A methionine on an exposed helix of the target, an HPr family phosphocarrier protein from a Betaproteobacteria bacterium, lay against two helices of the starting 69-residue minibinder. Every structure described here was predicted, and every verdict on binding was computed from those models, with nothing measured.

Target sequence: MQTRLIELTNRLGLHARACAKIVRVASQFRCNISLVWNGRCASASSIMAVMLLAASVGATIRVETSGPDEAEAMTAMVELIAGQFGEDR

Starting binder sequence: QNRMQRFLRRLKRANRDSPIIQRVGSNYRELVKEDPSYASRAEFRDARRALEQYGRETGDRRLLALLAQ

Structure prediction before any mutation:
Amino acid sequence: MQTRLIELTNRLGLHARACAKIVRVASQFRCNISLVWNGRCASASSIMAVMLLAASVGATIRVETSGPDEAEAMTAMVELIAGQFGEDR
Amino acid sequence: QNRMQRFLRRLKRANRDSPIIQRVGSNYRELVKEDPSYASRAEFRDARRALEQYGRETGDRRLLALLAQ
């Protein structure tokens, strides 16, 4: 199991496209991927759960990966979030 | 049906802890705008129904108007 804290730095936070990209990236891996914020836990396999986080810019998200490809999944999630979901700011 | 009720329960719990309902409604609306085929998927139909039921139960006219666009 791997755990990483990462801050949302994109202006819109976990808006619609960010949520869709999280789910799309997560679907490439076999491990369980979770996002935790403000006492709520969302499986990255469920776009509805990720949307319910509704985290804003500045939120510190805990990413958890557990399973056979947990290291690769963590790298992919960190790169997606640190790259601001491929969006300008 | 069972998925819609689970989503509605999670929505109510999350909104009690932090006022997120408008962001969730906007997220739904923007996803459907980018790809209208989402609106016909069971998961998204259930989400829309749960959001509409929440808006009716709480009298949230802004949410209901957002979903009607």

That methionine, M48, formed a hydrophobic patch with target I47, M51 and L52. Binder R3, F7, R10 and L11 met the patch from helix 1, and E43, F44 and A47 from helix 3. Helix 2 added I20, V24 and L31, along with polar contacts: binder R23 and N27 hydrogen-bonded to the target backbone, and E34 formed a salt bridge with target R17. Each variant was built on the best design so far, called the reference, and compared with it.

The first variant combined R3K with V24D and scored below the starting design. Binder R3 had rested on target M48, and V24 on M51 and L52, but the edited binder could not be placed reliably. Burying a carboxylate against two nonpolar side chains is costly, which made D24 the likelier cause, although the edits were not separated.

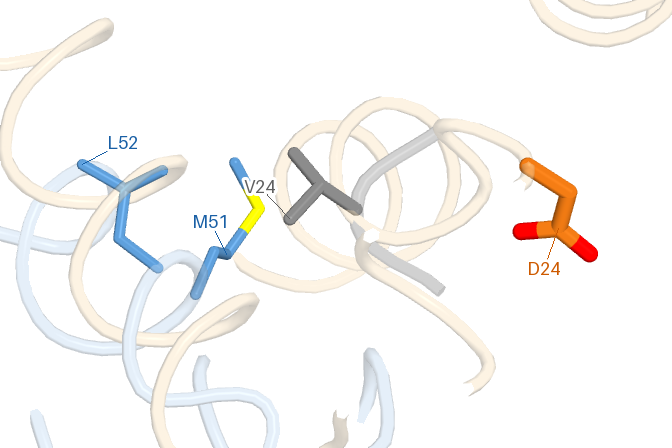
V24D beside target M51 and L52 (blue), with the old side chain in gray, the new one in orange and the variant laid onto the reference pose. Throughout, dashed lines are the polar contacts of just the one model drawn; the description keeps to bonds found in a majority of the models.

A14W with E30L scored level with the reference and was set aside. In helix 1, A14 had touched only target R40, whereas the tryptophan also reached L52 and L53. In helix 2, E30 had grazed target A16, and the leucine found no lasting partner. Elsewhere, binder E43 gained a hydrogen bond to target S46, while N27 lost one to the backbone of L14. The added contacts brought no net benefit.

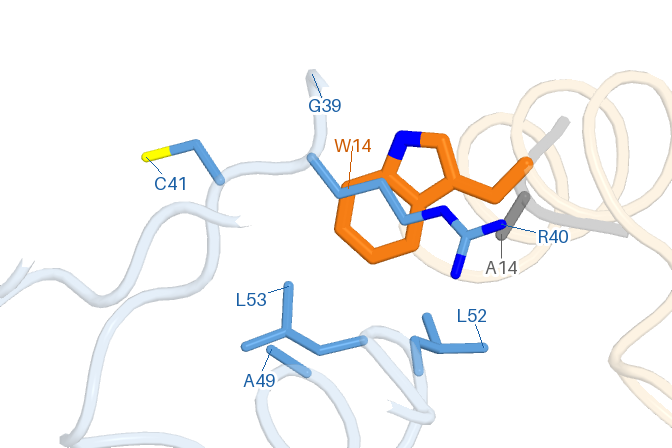
A14W with target G39, R40, C41, A49, L52 and L53.

Y28L, in helix 2, was predicted to strengthen binding greatly. The tyrosine had only brushed target M51, but the leucine packed against it, suggesting that a smaller aliphatic side chain fitted this surface better. The binder shifted, bringing R3 onto target A49, M4 onto L52 and Y38 onto I47, while F7 left M48 and L11 left L52. This variant became the reference.

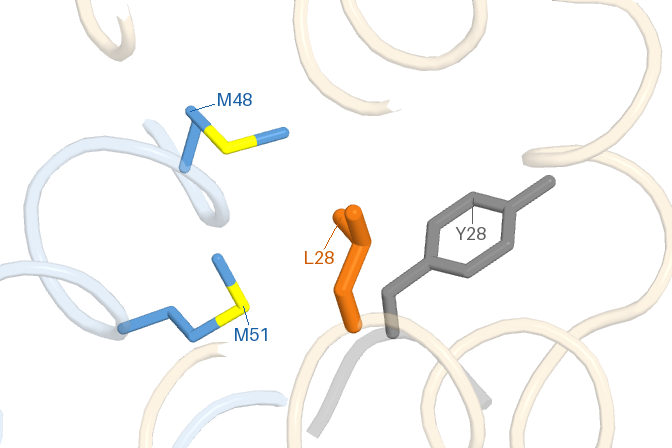
Y28L with target M48 and M51.

G25A, also in helix 2, scored far below the reference. The glycine had made no consistent contact with the target, and the variant had no dependable binding pose, so contacts did not explain the loss. The added methyl group may have crowded the binder's own helices.

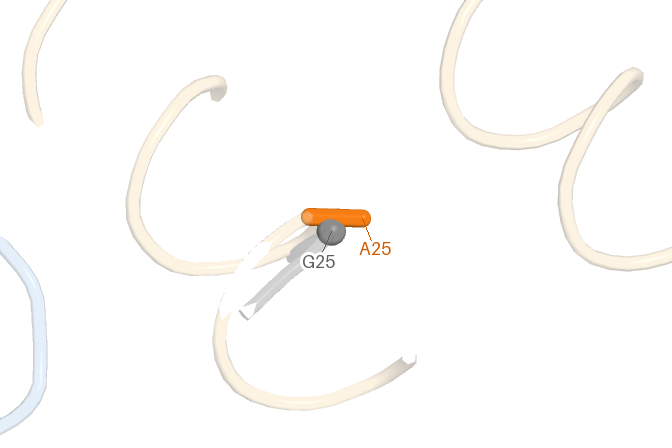
G25A laid onto the reference pose, with no target residue near enough to draw.

R3E left predicted binding essentially unchanged. Binder R3 had hydrogen-bonded to target S46 and lain against M48 and A49, and the glutamate kept only the M48 contact. Neither the positive charge nor that hydrogen bond appeared essential, and the reference stayed as it was.

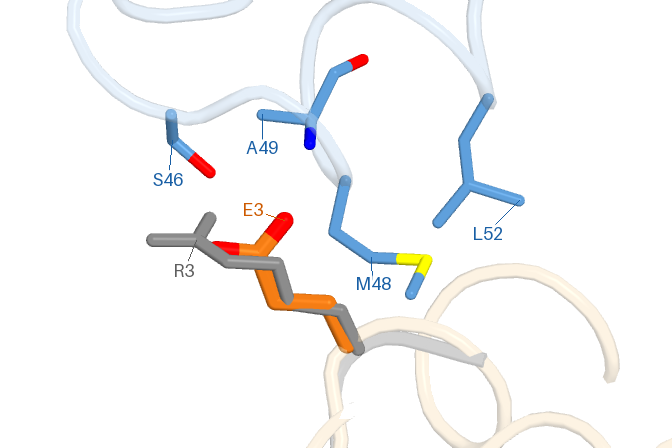
R3E with target S46, M48, A49 and L52.

A47K, in helix 3, was predicted to destabilize the complex severely. The alanine had sat against target M48, and the lysine extended to L52 as well. Binder N27 gained a hydrogen bond to the backbone of target M51, but R3 lost M48 and A49, and M4 lost L52. A long, charged side chain probably competed with helix 1 for a patch that a methyl group had shared easily.

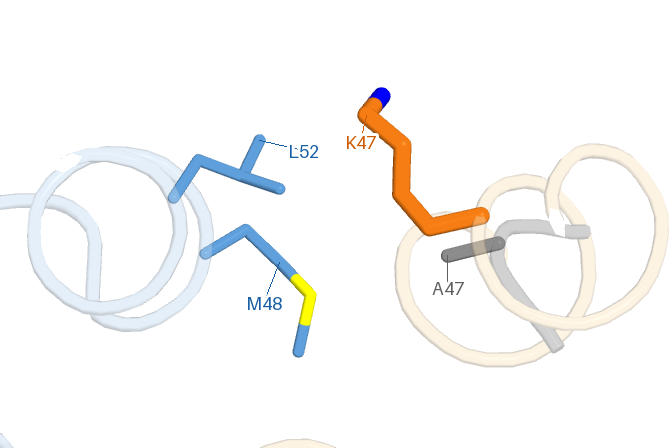
A47K with target M48 and L52.

The pair N27Q and L66I scored below the reference. Binder N27 had hydrogen-bonded to the backbone of target L14 and A16 while touching H15 and M51. Glutamine, one methylene longer, touched H15 and A16 but made neither bond, and the pose shifted. Position 66, in helix 4, stayed out of the interface. A misplaced amide was thus the more plausible cause, though neither edit was tried alone.

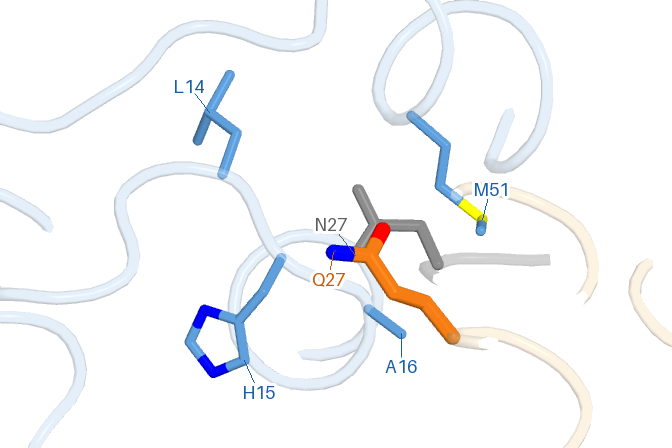
N27Q with target L14, H15, A16 and M51.

Together, I20Y and E30Q in helix 2 were predicted to weaken binding. I20 and E30 had only skimmed target A54 and A16, respectively. Their replacements packed against those residues, and Y20 added a hydrogen bond to the backbone of target L52. However, binder R3 and M4 lost their packing on the patch, which may have outweighed the local gains.

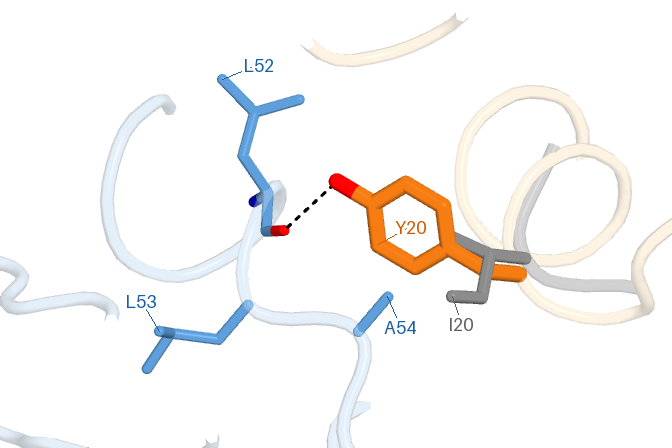
I20Y with target L52, L53 and A54.

A variant carrying M4K and F44H scored far below the reference. Binder M4 had lain against target L52, whereas the lysine held no contact. In helix 3, histidine grazed target M48 much as phenylalanine had. Helix 1 changed its contacts, with R3 leaving target M48 and A49 and L11 returning to L52. The lost methionine packing was the more visible cause, but F44H could also have disturbed the binder's core.

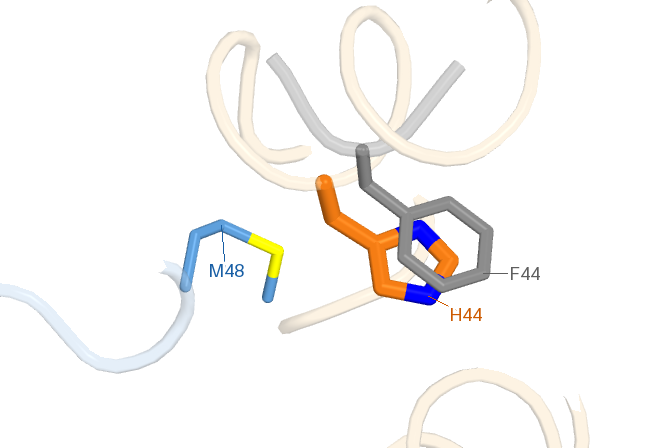
F44H with target M48.

R3Q with E34L scored above the reference. The glutamine preserved the arginine's hydrogen bond to target S46 and its packing on M48 and A49. In helix 2, L34 exchanged the salt bridge to target R17 for packing against A16 and R17. An exposed salt bridge often yields little once desolvation is paid for, so nonpolar contact may have been worth more. Both edits were carried forward, their contributions unresolved.

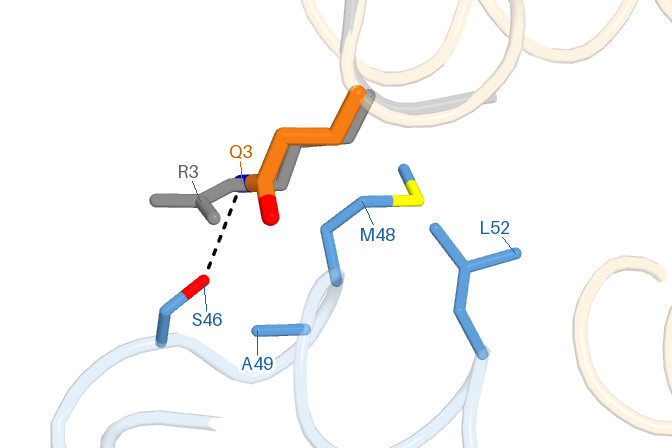
R3Q with target S46, M48, A49 and L52.

Combining the reversion L28Y with E43N was predicted to weaken binding sharply. The leucine's packing on target M51 dwindled to a glancing touch, while N43 in helix 3 met M48 as the glutamate had. Binder Q3 also lost target S46, M48 and A49. The result agreed with the earlier single edit at position 28, although E43N may have contributed.

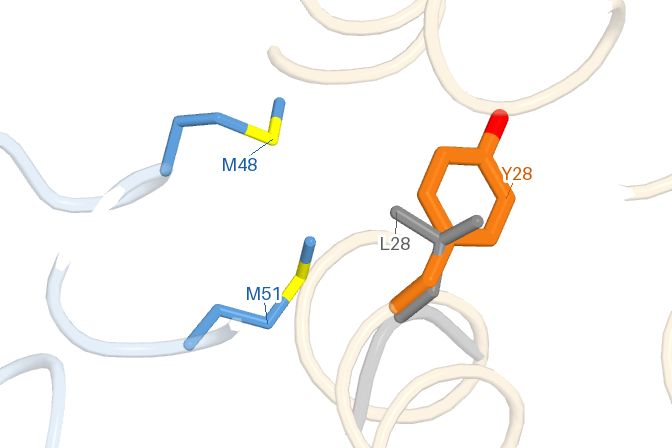
L28Y with target M48 and M51.

L31F with Q53R was predicted to destabilize the complex. Binder L31 had fitted among target A16, I47 and M51, and the larger ring reached A20 but gave up M51. In helix 3, R53 brushed target C41 where Q53 had had no regular partner. The pose moved, and binder D46 replaced Q3 in hydrogen-bonding to target S46. The rigid ring may have suited this site less well than leucine.

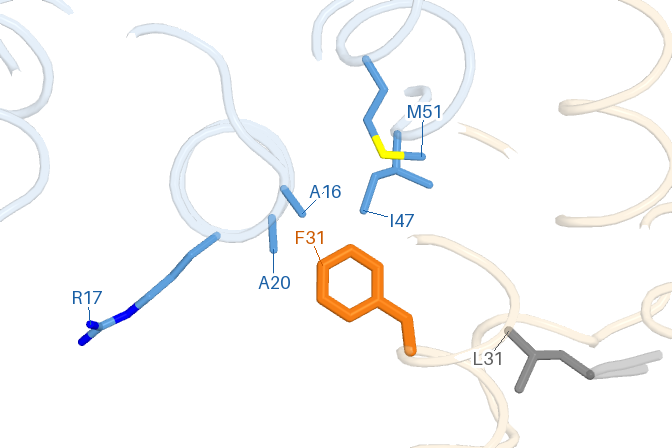
L31F with target A16, R17, A20, I47 and M51, the old binder laid onto the new pose.

Q53R alone scored about the same as the reference and was not kept. Neither side chain engaged the target consistently. This neutral result pointed to L31F, by itself or in combination, as the source of the preceding loss.

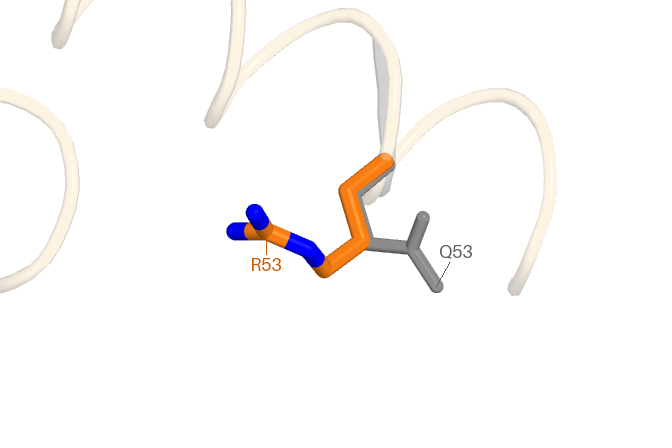
Q53R, with no target residue near enough to draw.

Q3R paired with R23D scored far below the reference. Binder Q3 had contacted target S46, M48 and A49, and R23 had hydrogen-bonded to the backbone of A54, but no trustworthy pose emerged for the variant. Arginine had been tolerated at position 3 before, so suspicion fell on D23, which is much shorter and cannot donate a hydrogen bond to a backbone carbonyl when charged.

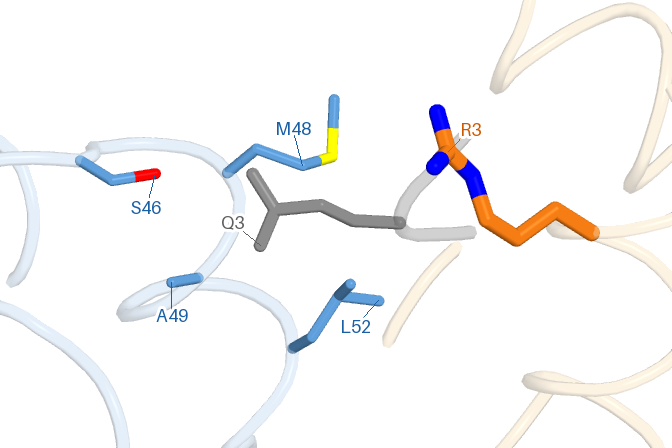
Q3R with target S46, M48, A49 and L52, the variant laid onto the reference pose.

The single edit M4Y was predicted to destabilize the complex greatly. Tyrosine kept the methionine's contact with target L52 and added M48, but binder Q3 lost S46 and M48, and F44 lost I47. The bulky ring seemed to gain its place at the expense of other contacts, where a slender, flexible methionine had fitted among them.

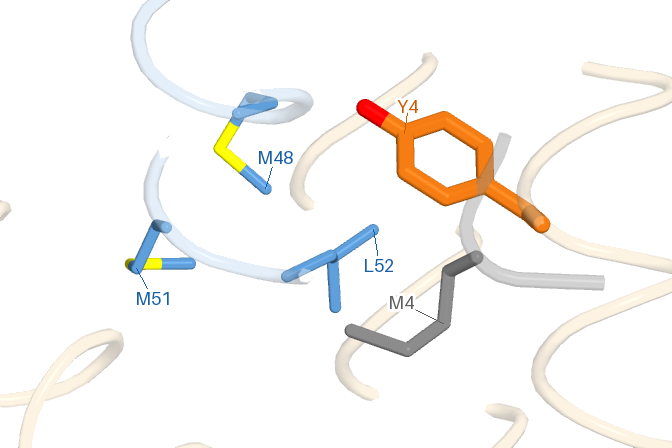
M4Y with target M48, M51 and L52.

With M4R and the reversion L34E, the binder scored far below the reference. R4 lost the contact with target L52, and E34 gave up A16 while forming salt bridges to target R17 and R24. The pose shifted, and binder Q3 lost its contacts. The salt bridges evidently did not compensate, and R4 behaved much as K4 had, but the loss could not be assigned to either edit.

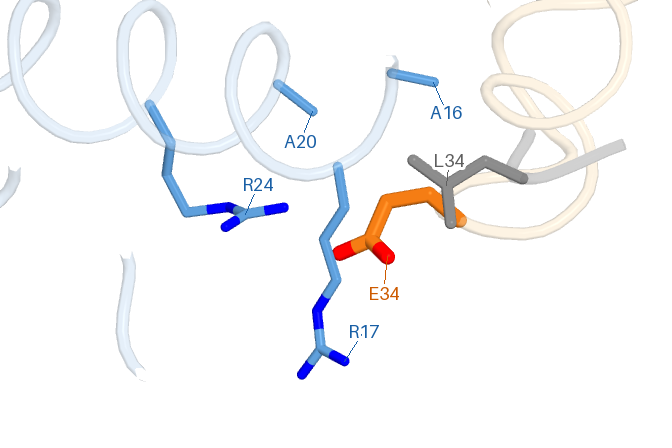
L34E with target A16, R17, A20 and R24.

Q3R together with Q53R was predicted to strengthen binding. R3 kept none of the glutamine's contacts with target S46, M48 and A49, and R53 only grazed C41, so their own contacts did not explain the gain. The binder settled differently: M4 and F7 released target L52, while V24 gained M48, N27 gained A16 and L31 gained A20. Since Q53R alone had been neutral, the gain appeared to need Q3R, though whether Q3R would have sufficed was unknown. Both edits were kept.

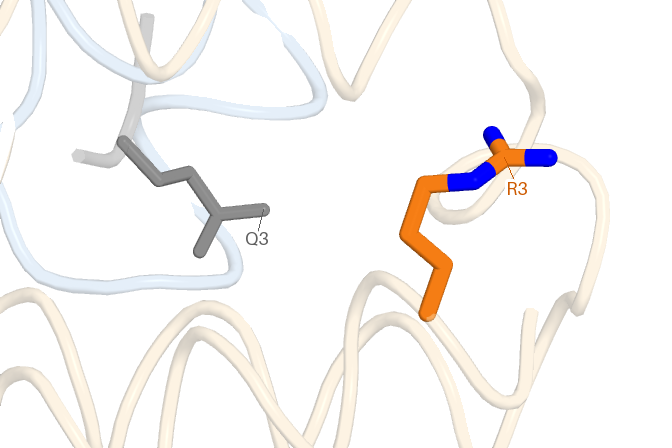
Q3R with the old binder laid onto the new pose and no target residue near enough to draw.

This last variant was the best overall and scored far above the start, with a confidently predicted interface. Its net edits were Y28L, E34L and Q53R, position 3 having returned to arginine.

Final binder sequence: QNRMQRFLRRLKRANRDSPIIQRVGSNLRELVKLDPSYASRAEFRDARRALERYGRETGDRRLLALLAQ

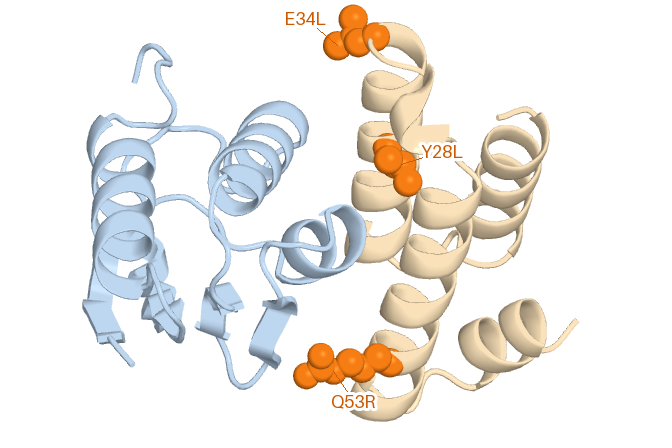
The final complex, with the target in pale blue, the binder in pale orange and the side chains that differ from the start as orange spheres.

The predictions favored a binder that covered target I47, M48, M51 and L52 with mostly compact, nonpolar side chains. In the final pose, helices 2 and 3 carried the interface. Binder V24 met target M48, M51 and L52, L31 met A16, A20 and I47, and I20 met A54. Binder A47, A50 and L51 gathered around M48, and Y54 lay against target R40 and L52. Short polar side chains suited the rim, with binder N27 against target A16 and M51 and D46 hydrogen-bonded to S46. Leucine was favored over tyrosine at binder position 28 and, less certainly, over glutamate at 34, although neither was among the final pose's main contacts. Methionine was preferred at position 4 while helix 1 engaged the patch.

The predictions disfavored alanine at binder position 25, lysine at 47 and tyrosine at 4. Paired edits also argued, less firmly, against aspartate at 23 or 24, a positive charge at 4, glutamine at 27 and aromatic rings at 20 or 31. Across the series, a close fit to the hydrophobic patch appeared to matter more than added bulk, hydrogen bonds or salt bridges.